Mutating a nanobody against an actinomycete CAP domain

The surface this nanobody covered on its target, a CAP domain-containing protein from Actinomycetes, was mostly loops, with a little strand and helix. It mixed aromatic side chains with acidic and polar ones. The structures and outcomes here were all computed, and none was checked by experiment.

Target sequence: MTSLEKQVFDNVNAQRTANGCAALVVDASLQKAAHDYAAEMVRTHNFSHTSASGKSPTDRVKDAGYTRGGVGENIAMGFEGDPNGVVNNATYGWMSSSGHRANILNCGYTRTGVGYDSGNIDPNYADGSWVQVFG

Starting nanobody: QVQLQESGGGLVQAGGSLRLSCAASGNGFSLVTMGWYRQAPGKEREFVAAIGLLGKTKYADSVKGRFTISRDNAKNTVYLQMNSLKPEDTAVYYCASGISRYWGQGTQVTVSS

Backbone model:
């Protein structure tokens, strides 16, 4: 887990504990899946929960060795390397988006992985690729 | 759902200036990266400029030094200041968000010689 990935992890756990959920722990397979997918979205210029090769979040975590069910995923692009912004920006961050917030505040999740890549998903502009996977 | 509405186009003489605006509404998460593209008759739509949430910008080489993109996050509005306009800048200008997944209807800019 890189420095920016850890900052996202810490920001998400702060939101979870403030809202009555247990903190997530890092899972090695979820971490590999999230980290690799952040880079893959940059390489393929594909911003989607479905990869360029047609794989779902469930497929990608399974490929990384995750054996449990019940996977959620948040993705983002941009934010210019700001891990607090991607989670907490009041207008643009994951916590301000109902679907993304629902994943973060799902107390049934216990494990996570976080991916960041500094590259451009948009070939004309972007600064950063972010993935969080929950299990 | 994102809605984008461009304004500020018109007819201007070469060497002149125009300021385009793009009012954005909808899911704020979809508005993190904003930009401008343009399309001249018979040509493909081309990138003009983009701006990130914290103000980092990128410009097409053909407009560097003449065009300035900016944004007002409180109003969800993106601007394109176009100076030293040339006839070659004549096009419909489109506001865009995300990886070009949302587009406005466009505003015509015509630069006469």
């Amino acid at each position: 887990m890189t420095s920016l990935e850890k900052q996202v992890f810490d920001n998400v756990n702060a939101q979870r504990t403030a809202n009555g959920c247990a903190a997530l722990v890092v899972d090695a397979s979820l971490q590999k899946a999230a980290h690799d997918y952040a880079a893959e979205m940059v390489r393929t210029h594909n911003f989607s929960h479905t990869s360029a090769s047609g794989k779902s979040p469930t497929d990608r975590v399974k490929d990384a060795g995750y054996t449990r069910g019940g996977v959620g995923e948040n993705i983002a692009m941009g934010f210019e390397g700001d891990p607090n912004g991607v989670v907490n920006n009041a207008t643009y961050g994951w916590m301000s988006s109902s679907g993304h917030r629902a994943n973060i505040l799902n107390c049934g999740y216990t494990r996570t992985g976080v991916g960041y890549d500094s590259g451009n998903i948009d070939p004309n502009y972007a600064d950063g690729s972010w993935v969080q996977v929950f299990g | 759902q994102v809605q984008l509405q461009e304004s500020g186009g018109g007819l201007v003489q070469a060497g002149g200036s125009l300021r385009l605006s793009c009012a954005a509404s909808g899911n704020g998460f979809s508005l993190v990266t904003m930009g401008w593209y343009r399309q001249a008759p018979g040509k493909e739509r081309e990138f003009v400029a983009a701006i990130g949430l914290l103000g980092k910008t990128k410009y097409a080489d053909s407009v560097k030094g003449r065009f300035t993109i900016s944004r007002d996050n409180a109003k969800n509005t993106v601007y394109l200041q176009m100076n030293s306009l040339k006839p070659e800048d004549t096009a419909v200008y489109y506001c865009a968000s995300g990886i070009s997944r949302y587009w406005g209807q466009g505003t015509q800019v015509t630069v006469s010689s």

Numbering runs sequentially along each chain, not by an antibody scheme. At the start, the binder's CDR1 lay against the target's G78, F79, Y92 and H100, CDR2 ran along target E80 and Y125, and CDR3 reached target F47, M77 and D122. Each variant was built on the best design so far, called the reference, and compared with it. Mutated positions always belong to the binder.

The first variant had G to R at position 52 and G to D at position 55, both in CDR2. G52 had grazed target E80 and Y125, and the G55 backbone had hydrogen-bonded to E80. Together, the changes sharply decreased predicted affinity, and no reliable binding arrangement emerged. Arginine may have lacked room, or aspartate may have repelled E80.

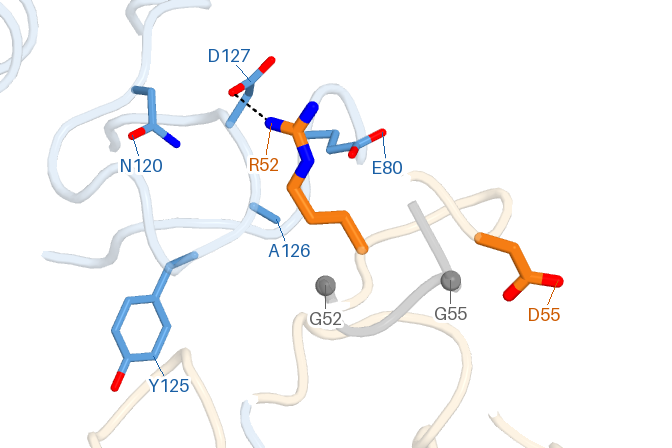
G to R at position 52 and G to D at position 55 near target E80, Y125 and D127, with old side chains gray, new ones orange and target residues blue. In every panel, a dashed line is a polar contact in that particular model; the description keeps to bonds found in a majority of the models.

Next came L to M at position 53, where leucine had rested against target F79 and Y92 and bonded to E80 through its backbone. The binder with methionine was predicted to underperform the reference badly, and could not be placed with confidence. Both residues are hydrophobic, so leucine's branched shape may have mattered.

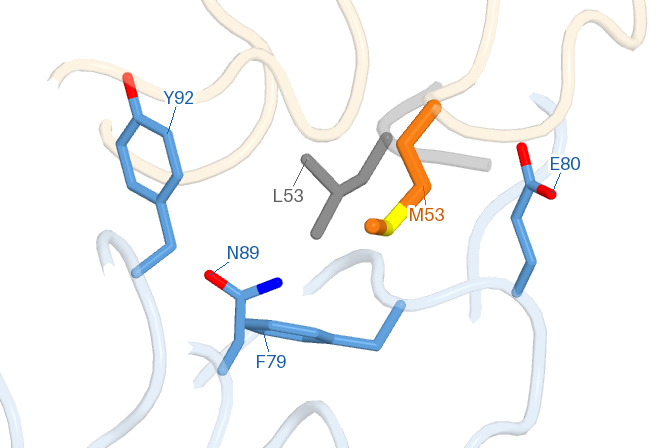
L to M at position 53, beside target F79, E80 and Y92.

Another variant combined G to D at position 28, A to R at position 50 and I to M at position 51. G28 had brushed target T91 and Y92, A50 had sat against Y125, and I51 had grazed it. The modelled association was far weaker than in the reference, with no dependable pose. Arginine may have crowded Y125, though no mutation was isolated.

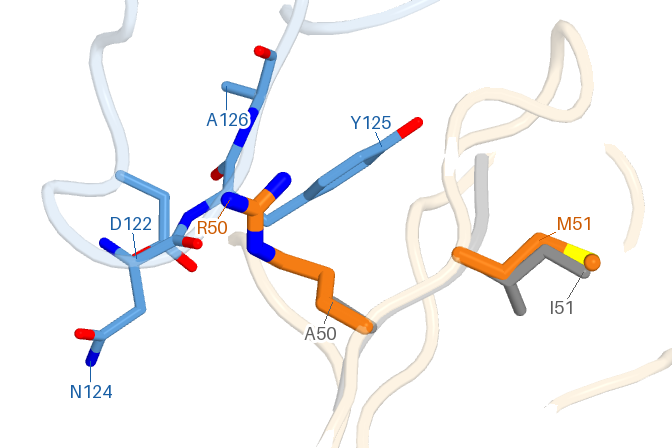
A to R at position 50 and I to M at position 51 near target N124 and Y125, with the variant laid onto the reference pose.

F to G at position 29, A to N at position 50 and L to Y at position 54 were tried together. F29 had contacted target A76, W94 and H100, A50 had touched Y125, and L54 had lain against E80, bonding to it through the backbone. This binder was expected to bind much less avidly than the reference. N50 bonded to the target's N124 backbone and Y54 to target D82, but G29 only skimmed Y92, and binder G55 and K58 lost hydrogen bonds. Removing the ring at 29 plausibly cost more than the new bonds repaid.

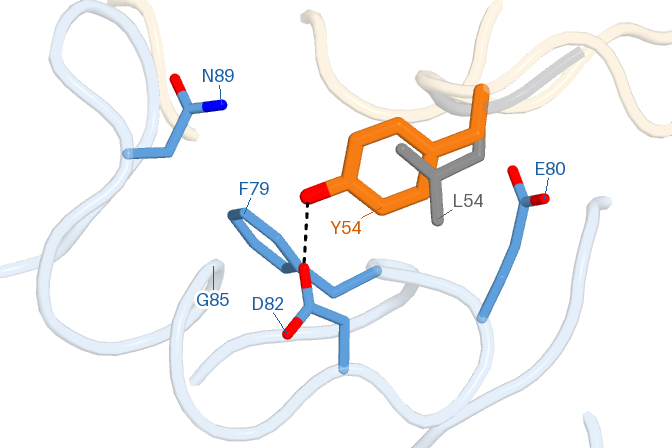
L to Y at position 54, beside target F79, E80 and D82.

K to R at position 56 was paired with T to F at position 57. K56 had formed a salt bridge with target D127 and backbone hydrogen bonds to E80 and Y125, while T57 had no steady contact. The pair strengthened the predicted interaction and became the reference. R56 kept those bonds, F57 grazed Y125, and binder L31 and N73 gained contacts with target Y92. Arginine's broad charged group may have suited this acidic patch, but either mutation could have been responsible.

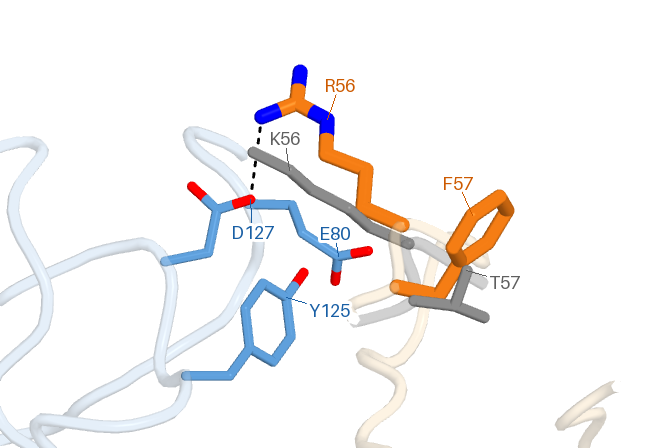
K to R at position 56 and T to F at position 57, near target E80, Y125 and D127.

The next variant had F to Y at position 29, V to I at position 32 and G to L at position 52. F29 had touched target A76, W94 and H100, V32 had lain on G78, F79 and Y92, and G52 had skimmed E80 and Y125. These changes greatly lowered predicted affinity and left the pose uncertain. All three added bulk, and at least one site probably lacked space.

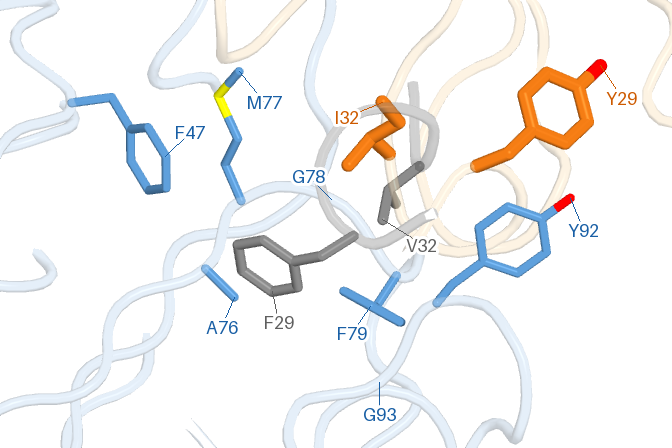
F to Y at position 29 and V to I at position 32 near target A76, F79 and Y92, with the variant laid onto the reference pose.

L to R at position 53 came with K to Y at position 58. L53 had contacted target F79, Y92 and E80, while K58 had lain along N124 and Y125 and bonded to the N124 backbone. In the predictions this binder fell far short of the reference, without a trustworthy pose. It may have suffered from a charge in leucine's hydrophobic site, a rigid ring replacing the flexible lysine, or both.

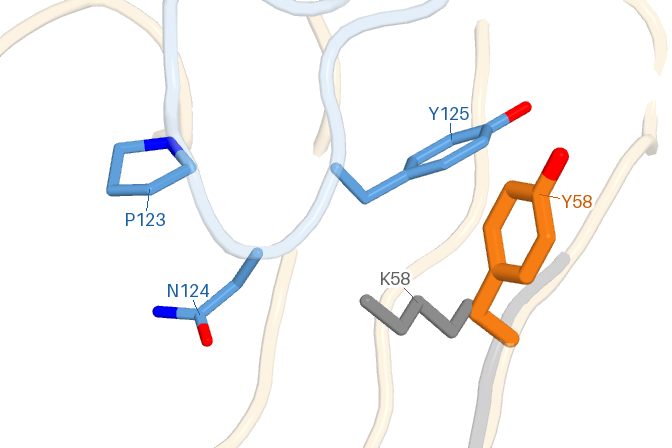
K to Y at position 58 near target P123, N124 and Y125, with the variant laid onto the reference pose.

R to G at position 56 replaced the residue that had paired with target D127, lain against E80 and made backbone bonds to E80 and Y125. Computed binding was much weaker than in the reference. Glycine kept only the backbone bond to E80, and binder G55, K58 and N73 also lost hydrogen bonds. The long, positive side chain had probably both supplied a salt bridge and steadied CDR2.

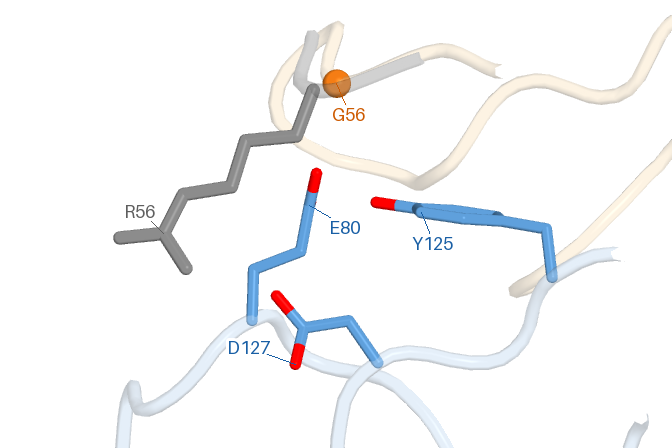
R to G at position 56, near target E80, Y125 and D127.

L to Y at position 54 was then tried alone, again replacing a leucine that had lain against target E80 and bonded to it through the backbone. This binder was expected to bind about as avidly as the reference, which stayed in place. Tyrosine kept the E80 contacts, reached F79 and hydrogen-bonded to D82, while binder N73 lost its bond to Y92. The extra contacts brought no clear gain, and the earlier triple variant's loss more likely came from position 29 or 50.

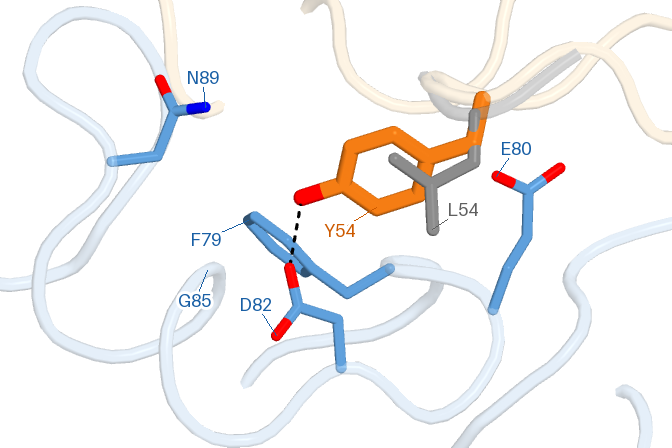
L to Y at position 54, beside target F79, E80 and D82.

G to P at position 28 changed a residue that had only brushed target T91 and Y92. It greatly weakened the modelled interaction. Proline pressed more closely on both, but binder L31 and N73 lost their contacts with Y92. Glycine allows backbone angles that proline cannot adopt, so CDR1 may have been forced out of shape.

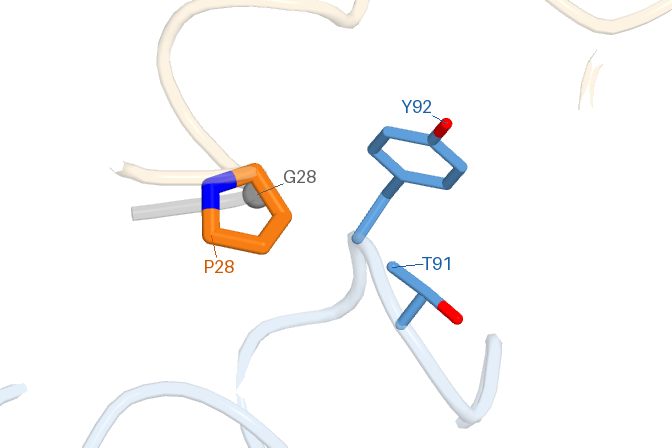
G to P at position 28, beside target T91 and Y92.

G to D at position 55 returned, now with I to A at position 99 in CDR3. The G55 backbone had bonded to target E80, and I99 had nestled among target F47, M77, I121 and D122. The changes cut predicted affinity severely, and no convincing complex formed. Alanine would have left that largely hydrophobic site underfilled, but the aspartate near E80 was also a suspect.

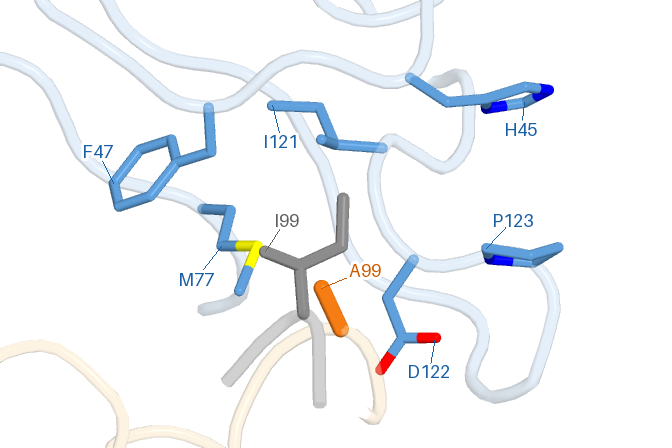
I to A at position 99, among target F47, M77, I121 and D122.

Another variant combined F to Y at position 29, T to V at position 33 and I to L at position 99. F29 had touched target A76, W94 and H100, T33 had touched Y125, and I99 had met target F47, M77, I121 and D122. This binder was predicted to outbind the reference and replaced it. Y29 contacted target F47, I75, A76 and H100 and hydrogen-bonded to the I75 backbone. V33 touched Y125 and A126, while L99 kept only D122. The added hydroxyl at 29 or the more hydrophobic residue at 33 may have helped, though neither was isolated. Tyrosine's fit here shifted suspicion for the earlier loss toward I32 or L52.

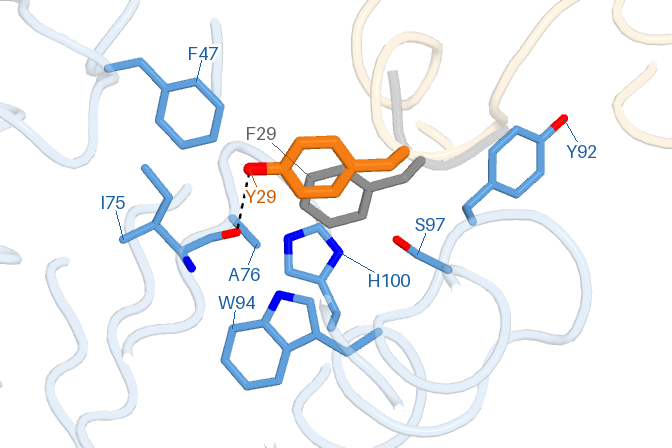
F to Y at position 29, near target F47, I75, A76 and H100.

Y to W at position 29 was paired with R to G at position 101. Y29 had held the contacts just described, and R101 had grazed target F47. The variant's predicted hold on the target was far weaker than the reference's. W29 lay against target S97 and H100 without the I75 bond, and G101 made no steady contact. Binder K58 gained a bond to target P123, but L31, G55 and R56 each lost a contact. The larger ring may have shifted the binder, or glycine may have loosened CDR3.

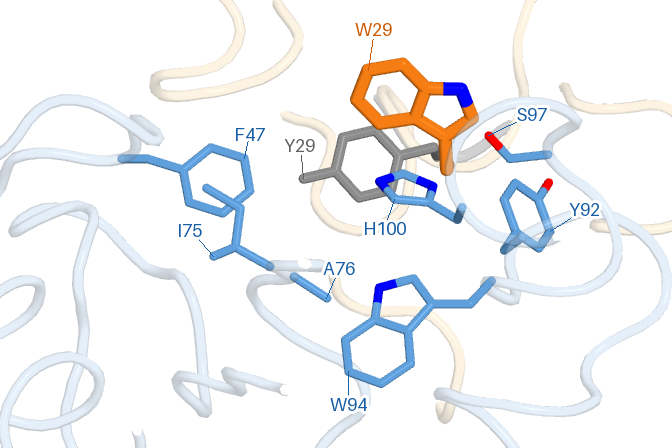
Y to W at position 29, near target I75, S97 and H100.

Y to S at position 29 came with L to W at position 53. Y29 had contacted target F47, I75, A76 and H100, and L53 had met F79, Y92 and E80. This binder was expected to bind far less avidly than the reference, and its placement was unreliable. Serine probably left a gap, while tryptophan may have overfilled leucine's site.

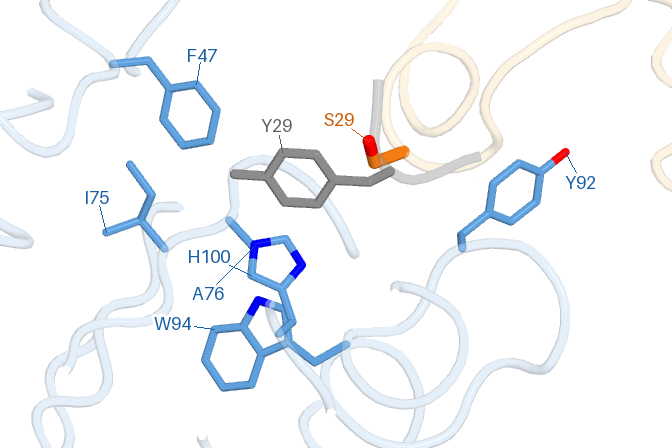
Y to S at position 29, near target F47, I75, A76 and H100.

V to F at position 32 replaced a valine lying on target G78 and F79. The mutation weakened the predicted interaction drastically, leaving no credible pose. Against a glycine, valine sat close to the target's backbone, where a ring probably could not fit.

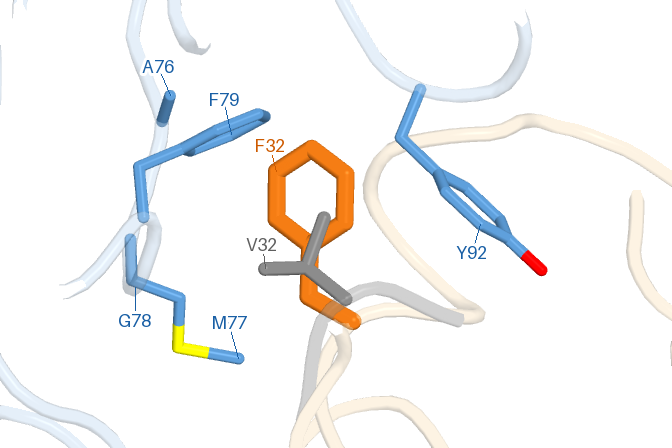
V to F at position 32, near target G78, F79 and Y92.

V to A at position 32 shortened the same side chain on target G78 and F79. The change greatly decreased predicted affinity. Alanine reached only F79, and binder N73 lost its bond to Y92. Together with the phenylalanine result, this suggested a site closely sized for valine.

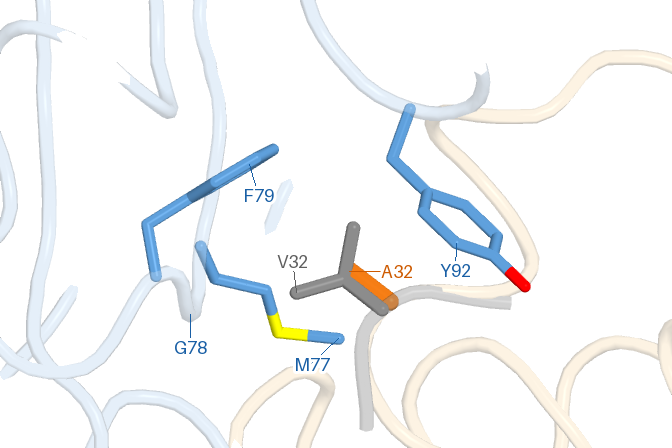
V to A at position 32, near target G78 and F79.

G to Y at position 35 altered a residue that had no steady target contact. The binder with tyrosine outperformed the reference in the predictions and took its place. Y35 lay against target D122 and Y125 and hydrogen-bonded to the Y125 backbone. Binder L99 gained contact with target N46 and a backbone bond to D122, although R56 and N73 lost their bonds to Y125 and Y92, respectively. The ring probably filled unused space, with its hydroxyl finding a partner there.

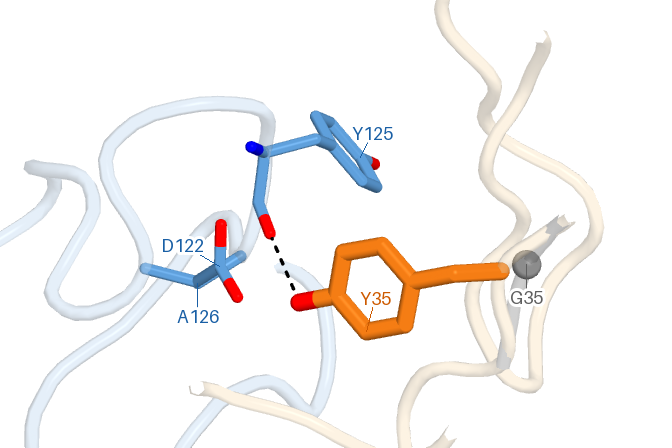
G to Y at position 35, beside target D122, Y125 and A126.

G to A at position 28 was combined with K to R at position 58. G28 had brushed target T91 and Y92, and K58 had touched Y125 and bonded to the N124 backbone. Modelled binding was far weaker than in the reference. A28 settled against T91 and Y92, and R58 bonded to the backbones of P123 and N124. Binder V32, V33 and Y35 gained contacts, while Y29, L31 and V33 lost others. That exchange did not explain so large a drop, though the lost L31 contact with Y92 echoed the proline variant.

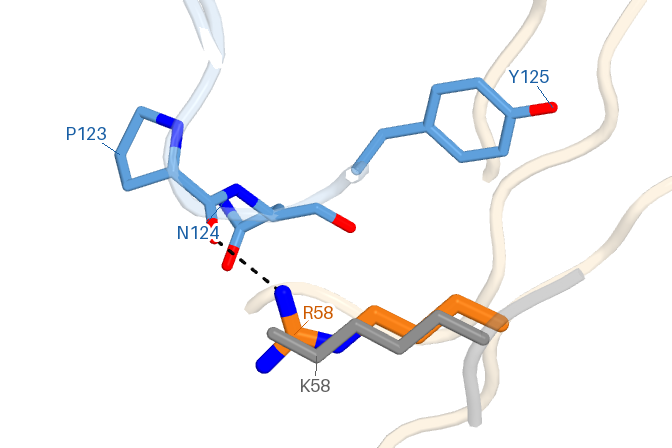
K to R at position 58, beside target P123, N124 and Y125.

The best design overall was therefore the one that introduced Y35, also carrying Y29, V33, R56, F57 and L99. It was predicted to bind far better than the start, with a confidently modelled interface. In that model Y29 lay against target S97 and H100, so its earlier bond to I75 was not a fixed feature.

Final nanobody: QVQLQESGGGLVQAGGSLRLSCAASGNGYSLVVMYWYRQAPGKEREFVAAIGLLGRFKYADSVKGRFTISRDNAKNTVYLQMNSLKPEDTAVYYCASGLSRYWGQGTQVTVSS

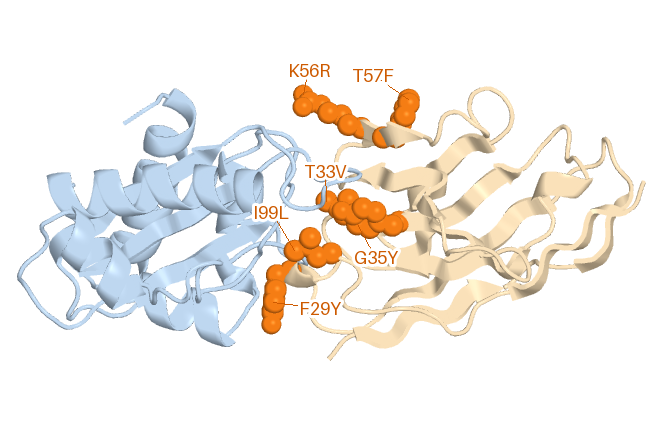
The whole final complex, with the target pale blue, the binder pale orange and side chains that differ from the start as orange spheres.

For this target, the predictions favored tyrosine or phenylalanine at binder position 29 near target H100, valine at 32 on G78 and F79, and leucine at 53 against F79 and Y92. They favored CDR2 backbone bonds to target E80, a long positive side chain at 56 for D127, and tyrosine at 35 against D122 and Y125. Binder V33, A50 and K58 also lined the target's N124 to A126 stretch, and a branched hydrophobic residue at 99 sat by target F47, I121 and D122. Position 54 accepted leucine or tyrosine.

The predictions argued against resizing 32, replacing L53, stripping the side chain from 56 or putting proline at 28. They also leaned toward keeping glycine at 28, 52 and 55, alanine at 50 and lysine at 58, and against tiny residues at 29 or 99, though that evidence came mostly from combined mutations.